The target was a DUF47 family protein from Polyangiaceae.

Target sequence: MRRIDPSRAVLVFWADLVFHEAALLADDEAKHLAPQVTQALDDFNVVFKLDLDTQRSVLKANAKSSIADVHIDEGIRKLHSAALFLVDQVRKRPEFKSLFSETIDKVVRFALKRQVAIAEDLIDKLGSKIYSDDFRKPHIDSLKSLVDAGNTALADVRAAELGRTDARIDIRAWKDDVNAIRLANYGELLAIAAKSGRTKDWADAFFLKYKSSSTDGDDELDESLVETGSPTG

Starting nanobody, numbered sequentially along the chain: QVQLVEYGGGSVQAGGYLRLSCVASGSISSLYYVGWYRQAPGKERELVASIYSGGSTNYADSVKGRFTISRDNAKNTVYLQMNSLKPEDTAVYYCAARLRDRPTRNYWGQGTQVTVSS

Backbone model:
Amino acid sequence: MRRIDPSRAVLVFWADLVFHEAALLADDEAKHLAPQVTQALDDFNVVFKLDLDTQRSVLKANAKSSIADVHIDEGIRKLHSAALFLVDQVRKRPEFKSLFSETIDKVVRFALKRQVAIAEDLIDKLGSKIYSDDFRKPHIDSLKSLVDAGNTALADVRAAELGRTDARIDIRAWKDDVNAIRLANYGELLAIAAKSGRTKDWADAFFLKYKSSSTDGDDELDESLVETGSPTG
Amino acid sequence: QVQLVEYGGGSVQAGGYLRLSCVASGSISSLYYVGWYRQAPGKERELVASIYSGGSTNYADSVKGRFTISRDNAKNTVYLQMNSLKPEDTAVYYCAARLRDRPTRNYWGQGTQVTVSS
Repeated sequence: MRRIDPSRAVLVFWADLVFHEAALLADDEAKHLAPQVTQALDDFNVVFKLDLDTQRSVLKANAKSSIADVHIDEGIRKLHSAALFLVDQVRKRPEFKSLFSETIDKVVRFALKRQVAIAEDLIDKLGSKIYSDDFRKPHIDSLKSLVDAGNTALADVRAAELGRTDARIDIRAWKDDVNAIRLANYGELLAIAAKSGRTKDWADAFFLKYKSSSTDGDDELDESLVETGSPTG
Repeated sequence: QVQLVEYGGGSVQAGGYLRLSCVASGSISSLYYVGWYRQAPGKERELVASIYSGGSTNYADSVKGRFTISRDNAKNTVYLQMNSLKPEDTAVYYCAARLRDRPTRNYWGQGTQVTVSS
């Protein structure tokens, strides 16, 4: 019997516990050791749900951030084109120069946080008297909506990352508990075996054994395919 | 719903000790997580120590080696043994629990004052 590497997926720990509980319950001398394993299996349901839900939250937040980035880029490019049309392609005119001092390609390469800041600055500058209400109002309204979506996406990413960090602490604590329970039960099984004239092989029979081919290099691929609960953090 | 009550707060001199108790209204064995938190005036509430249903514990760096969290299922109680107390430990101490069906939601106790004088 060996310690399970904490880098292994949550489902690896689960499979080991399912076997161990069933083996303990099948033997009248060992079944009194099962309650702690049953509790760890009950706690698995919590840990697995945390693992899935926090990964789902991170994925959803990142998706919103990706789309907000695209939408702000499109909004800035739309304003840029409208400003060029307003000044008849004469970039040195004040109505264009106040908005765009850099090339549009530089502006749209920035990360979402900086693009939000640029959009906020553009909204501010569109408040100038040099722009008609017919020009500025639709662009200000559009950019404000995009800034709000961008700020929401940034906040959602930050919240999801914090939740994922907290979940990984809980997941590791559970894995450590599983290893502690397995070690304690093995010690008790060896003591029972010695007292009853049994060998170490009897105690070893209460633990799941992995085939070496299932744990080779390609097993990492198989492990990821099995883990709908994802790699544990 | 779970209800938590903290006991054992008070005033002690630096170098002293206290033991806080957190008593749950339901069976404490149904709780996934119990944590002790503290909040000093003008500071954010911070985790001090936590214990999971399987026995794993975590400690803030500032209390490692001085504080011990433990649980007693027969008494339906989680303890925080606080040794070698320092004036910096002065705070209101709160117990929090999480149920298995709501593992991200903390249920809070009312808090108990701990004051460490130099």

All structures and binding effects described here were predicted by computation, not measured.

## Trial 1: G54R + T104S

In the starting binder, G54 of CDR2 grazed target D43 and D177, and T104 of CDR3 grazed target L50. What G54R + T104S produced was much weaker predicted binding. The variant had no reliable pose, so contacts could not explain the loss. The starting design remained the parent sequence.

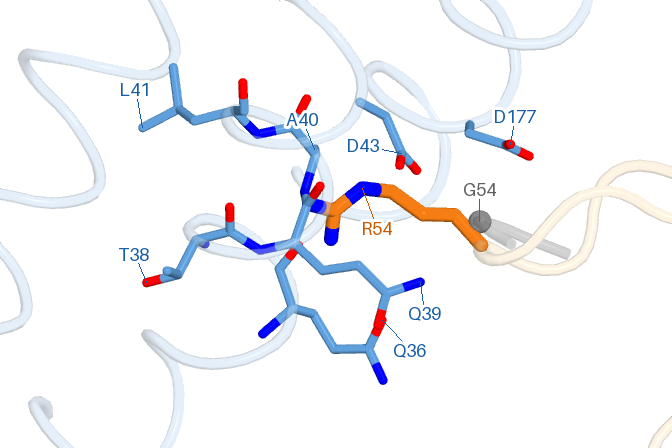
G54R laid onto the parent's pose near target Q39, D43 and D177, with the old side chain gray, the new one orange and target residues blue. In every panel, a dashed line is a polar contact in that particular model; the discussion ignores those that don't recur across predictions.

## Trial 2: Y32F + N106I

The binder's Y32, in CDR1, rested on target V46, while N106, in CDR3, had no lasting contact. Once Y32F + N106I was introduced, the modelled interaction strengthened, and the variant became the parent sequence.

F32 packed against target D43, V46 and V47, while I106 made no steady contact. The pose shifted: binder Y33 gained a hydrogen bond to the backbone of target D170 and framework Y37 met target D166, while binder Y52 and S53 lost hydrogen bonds to target D170 and D43, respectively. A nonpolar ring may have suited the two valines, but neither mutation was tested alone.

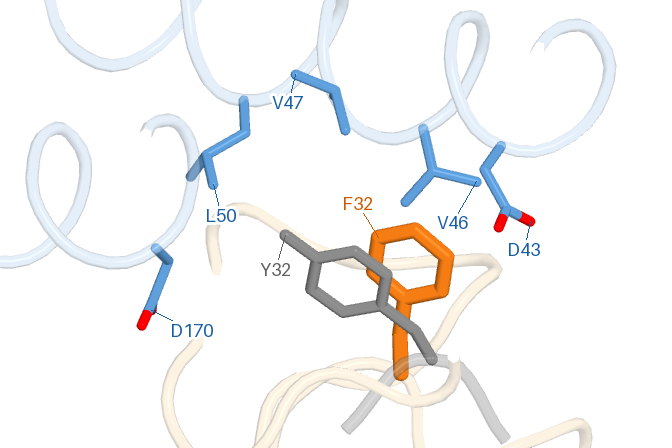
Y32F beside target D43, V46 and V47.

## Trial 3: F32W + R98F

Binder F32 lay against target D43, V46 and V47. R98, in CDR3, packed on target L50 and formed a salt bridge with target D170. In the prediction, F32W + R98F seemed to hurt binding badly, and it was discarded. No dependable pose emerged. The larger ring at 32 may have fitted poorly, and phenylalanine at 98 could not pair with an aspartate.

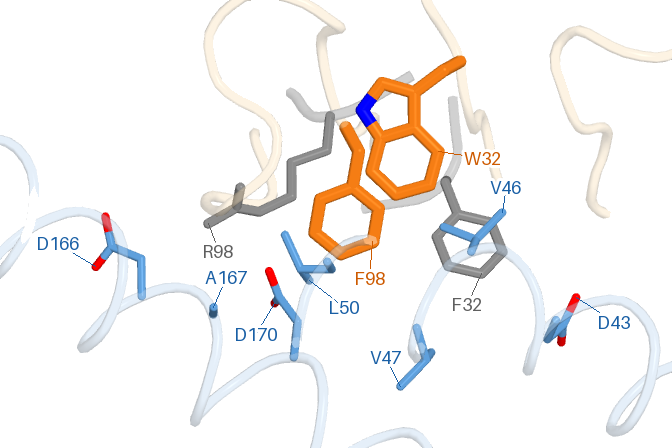
F32W + R98F near target V46, V47, L50 and D170.

## Trial 4: Y52F + R98Y

The binder's Y52, in CDR2, hydrogen-bonded to target D43 and packed on it and on A173, W174 and D177. Binder R98 paired with target D170. With Y52F + R98Y, binding dropped steeply, per the model, and the parent sequence stood. The pose was uncertain, but removing a hydroxyl and a positive charge plausibly left the target's acids short of partners.

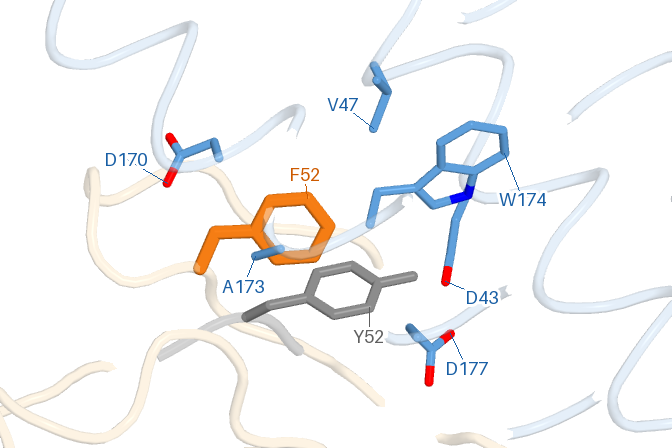
Y52F among target D43, D170, A173, W174 and D177.

## Trial 5: Y33K + R98M

Binder Y33, in CDR1, packed on target D170 and bonded to its backbone, while R98 held the salt bridge to that residue. Once Y33K + R98M was made, the predicted interaction was preserved at about the level of the parent sequence, which was retained.

In a shifted pose, K33 formed a salt bridge with target D170, and M98 only brushed target V46 and D170. The lysine may have taken over the arginine's job, suggesting that D170 could accept a positive partner from either loop.

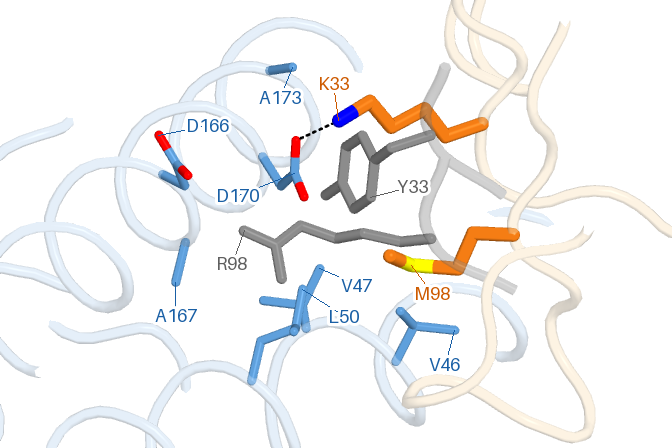
Y33K + R98M around target V46, L50, D166 and D170.

## Trial 6: F32W + S56T

Binder F32 covered target D43, V46 and V47, and S56, in CDR2, hydrogen-bonded to the backbone of target A173. F32W + S56T produced far weaker computed binding and was set aside.

W32 reached target V46, V47, L50 and D170, and T56 bonded to target D177 instead. Binder Y33 lost its backbone bond, and framework Y37 and L47 left target D166 and I169. Tryptophan's bulk may have unseated these neighbours, though other hydrogen bonds formed and the threonine could also have been responsible.

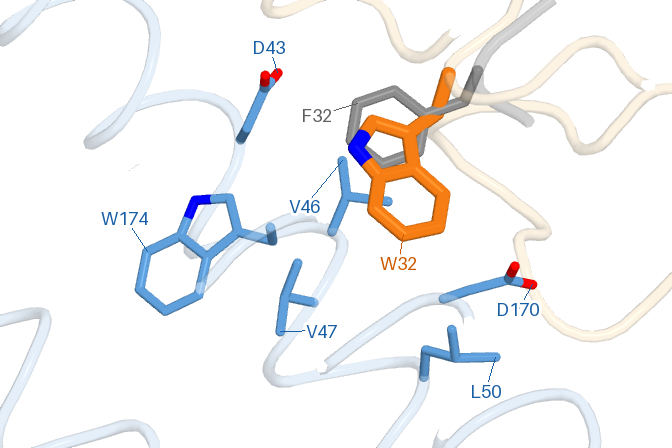
F32W near target V46, V47, L50 and D170.

## Trial 7: Y52F + N58S

Binder Y52 donated a hydrogen bond to target D43, and N58, also in CDR2, leaned on target I169. Once Y52F + N58S was introduced, the modelled interaction weakened sharply, so the parent sequence was kept.

F52 retained only the packing on target A173 and W174, and S58 scarcely reached target A173 and D176. Binder Y33 and Y37 gained hydrogen bonds to target D170, evidently without compensating. The missing hydroxyl was a likely cost, as was the lost packing at 58.

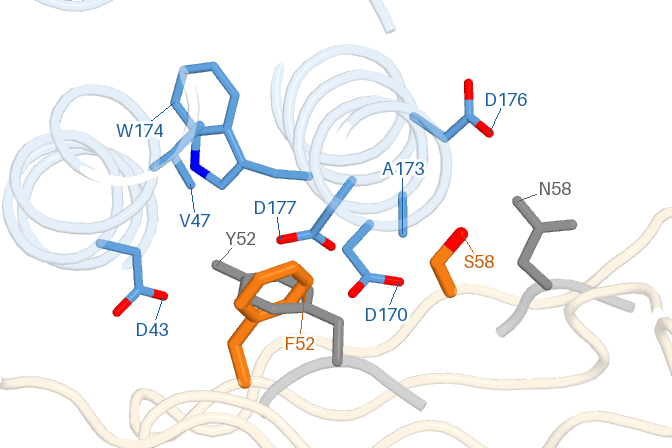
Y52F + N58S near target D43, A173, W174 and D176.

## Trial 8: Y52R + N58D

Binder Y52 spanned target D43, A173, W174 and D177, while N58 touched target I169. Y52R + N58D seemed to hurt predicted binding severely and was dropped. The model found no convincing pose. Arginine may have been a poor substitute for the ring's packing, and the new aspartate may have been repelled by the acidic surface.

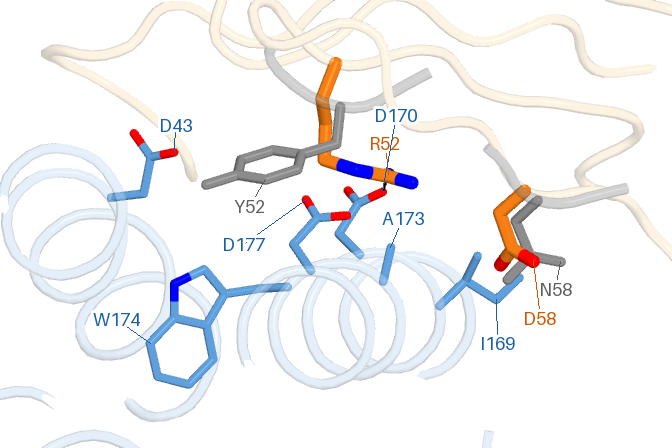
Y52R + N58D near target D43, I169, A173 and W174.

## Trial 9: Y33R + G54R

Binder Y33 sat against target D170, bonded to its backbone, and G54 just reached target D177. With Y33R + G54R, binding rose, per the model, and this variant became the parent sequence.

R33 formed salt bridges with target D166 and D170. R54 did the same with target D43 and D177 and packed on W174. Binder Y52 moved its hydrogen bond from target D43 to D170, and binder R98 gained a salt bridge with target D166. Matching clustered acids with arginines probably drove the gain. G54R had also appeared in trial 1, so its effect apparently depended on the accompanying residues.

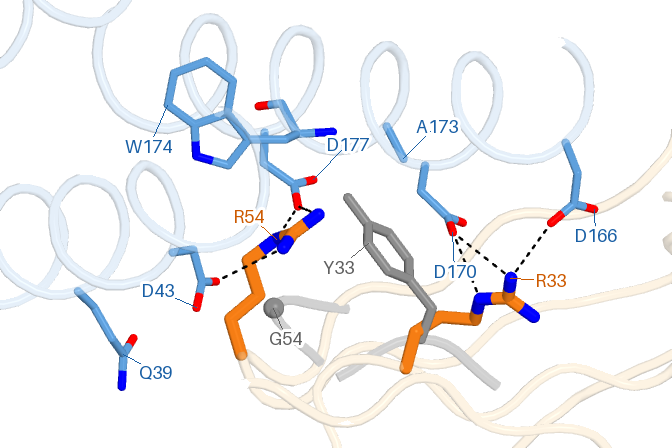
Y33R + G54R facing target D43, D166, D170, W174 and D177.

## Trial 10: F32Y + D101S

Binder F32 packed on target D43, V46 and V47, while D101, in CDR3, skimmed target K49. Once F32Y + D101S was made, the predicted interaction was essentially preserved, and the parent sequence stayed.

Y32 kept target D43 and V46 but not V47, and S101 remained marginal. Either ring seemed acceptable at 32 here, a reason for caution in crediting trial 2 to Y32F alone.

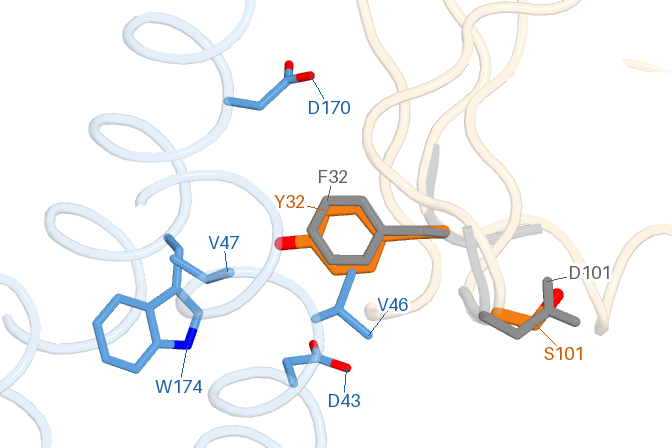
F32Y + D101S, with target D43, V46 and V47 shown.

## Trial 11: R33Y + Y52F

Binder R33 bridged target D166 and D170, and Y52 hydrogen-bonded to target D170 and packed on A173. What R33Y + Y52F produced was much weaker modelled binding, and it was not kept. No pose could be trusted. Tyrosine had served at 33 earlier, so the trouble may have been losing that charge and the hydroxyl at 52 together.

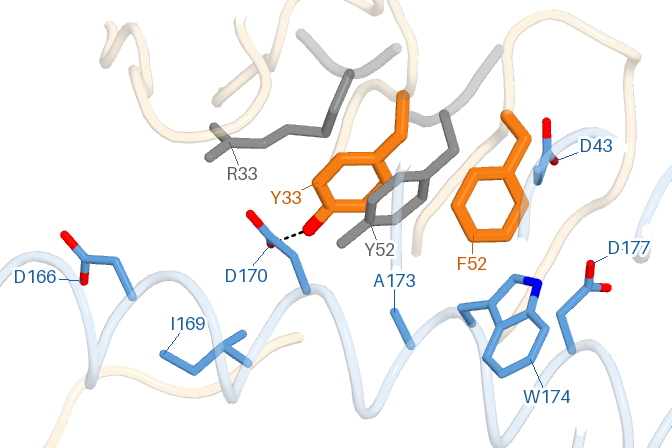
R33Y + Y52F near target D166, D170 and A173.

## Trial 12: R54D + D101K

Binder R54 paired with target D43 and D177, whereas D101 lay at the fringe, by target K49. Once R54D + D101K was introduced, the computed interaction weakened greatly, and the variant was rejected. It had no well-defined pose. Both reversals would have brought like charges together, probably at greater cost at the more engaged position 54.

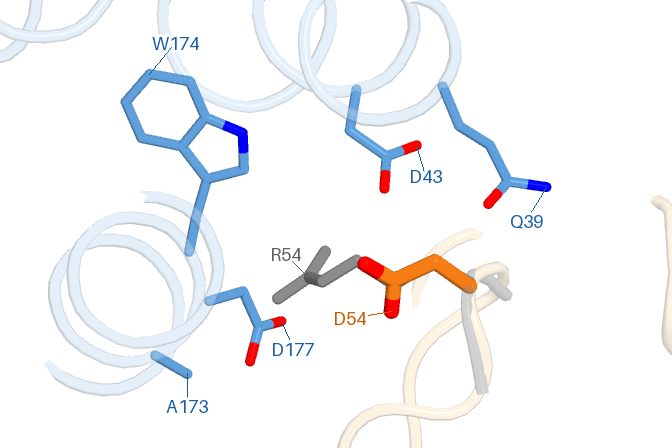
R54D laid onto the parent's pose near target D43, W174 and D177.

## Trial 13: Y52F + R98Y

In this parent sequence, Y52 hydrogen-bonded to target D170, and R98 bridged target D166 and D170 while resting on L50. Y52F + R98Y seemed to hurt predicted binding heavily, as in trial 4, and was discarded. The pose was again unresolved. The arginines at 33 and 54 apparently could not cover for the removal of two partners of target D170.

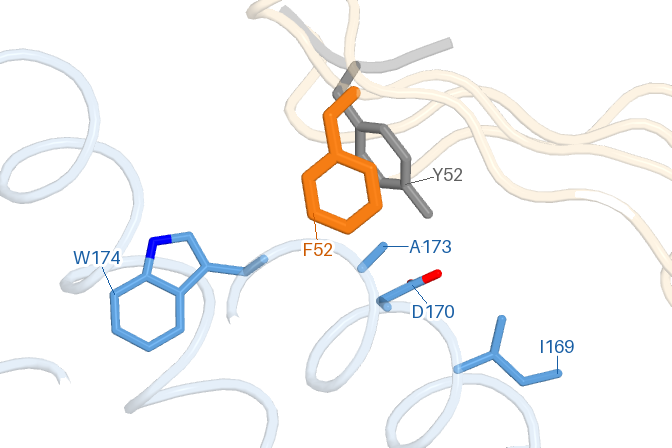
Y52F beside target I169, D170, A173 and W174.

## Trial 14: Y52N + R98Y

Binder Y52 packed on target D170 and A173, and shared D170 with binder R98. With Y52N + R98Y, binding fell steeply, per the model, leaving the parent sequence in place. No credible pose was found. Asparagine could donate a hydrogen bond but may have lacked tyrosine's reach, although R98Y alone might have accounted for the loss.

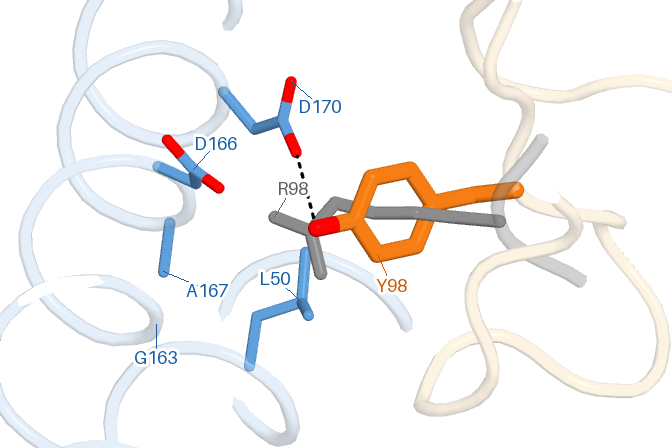
R98Y near target L50, D166 and D170.

## Trial 15: F32Y + R54D

Binder F32 rested on target D43, V46 and V47, and R54 linked target D43 and D177. Once F32Y + R54D was made, the predicted interaction was severely undermined, and the pair was dropped. The variant gave no reliable pose. Since F32Y had been tolerated in trial 10, the likelier cause was R54D, which placed an acid between two acids.

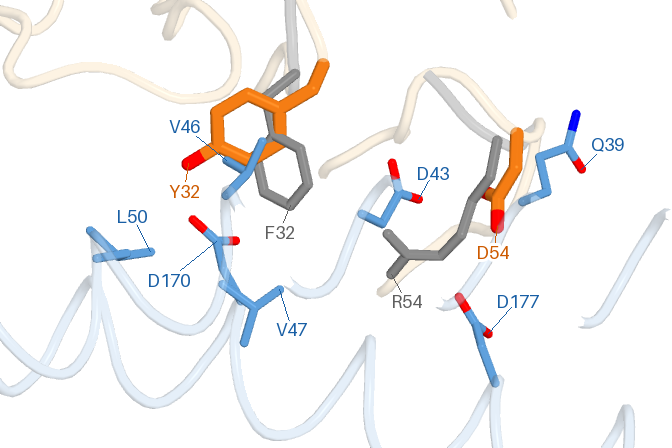
F32Y + R54D laid onto the parent's pose near target D43, V46, V47 and D177.

## Trial 16: R33S + T104I

Binder R33 formed salt bridges with target D166 and D170, and T104 packed on target L50 and D53. R33S + T104I produced roughly unaltered predicted binding, and the parent sequence was retained.

S33 hydrogen-bonded to target D170, and I104 packed on target D53 and T54. Binder Y52 switched back to target D43, and R54 lost its salt bridge there. Either the charge at 33 was dispensable or the isoleucine offset its loss.

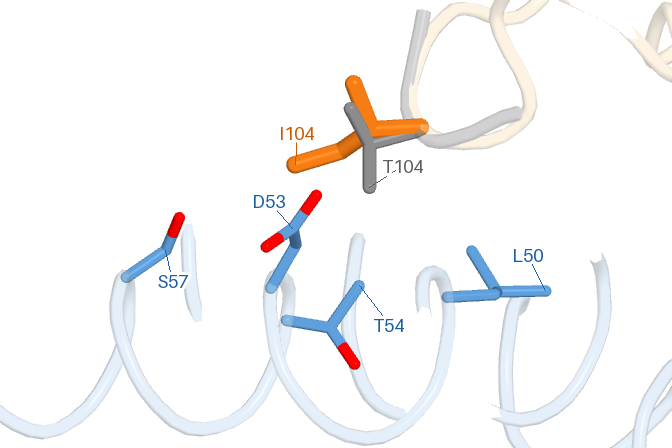
T104I beside target L50, D53 and T54.

## What the predictions favor

The best design came from trial 9 and carried Y32F + Y33R + G54R + N106I. It had a confidently modelled interface and was predicted to bind far better than the start.

Final sequence: QVQLVEYGGGSVQAGGYLRLSCVASGSISSLFRVGWYRQAPGKERELVASIYSRGSTNYADSVKGRFTISRDNAKNTVYLQMNSLKPEDTAVYYCAARLRDRPTRIYWGQGTQVTVSS

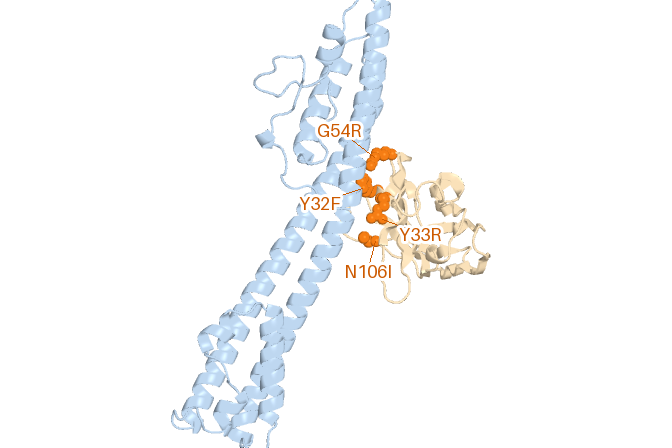
The final complex, with the target pale blue, the binder pale orange and the side chains that differ from the start as orange spheres.

The predictions favored positive charges and hydrogen-bond donors against this acidic, helical surface. Binder R33 and R98 paired with target D166 and D170, R54 with target D43 and D177, and R100 with target D43. Binder Y52 offered a ring to target A173 and a hydroxyl to D170, and S56 bonded to target D177. Positions 33 and 98 allowed some exchange, but every design that held up kept a positive charge at one of them, along with Y52.

The target's nonpolar patch of V46, V47 and L50 suited phenylalanine or tyrosine at binder position 32, supported by P103 and T104. The framework also contributed, with Y37 on target D166, L47 on target I169 and E44 paired with target R158.

The predictions argued against aspartate at binder position 54, tryptophan at 32, an aromatic ring at 98 and replacing Y52. Because mutations always came in pairs, each of these warnings remained an inference from repeated patterns.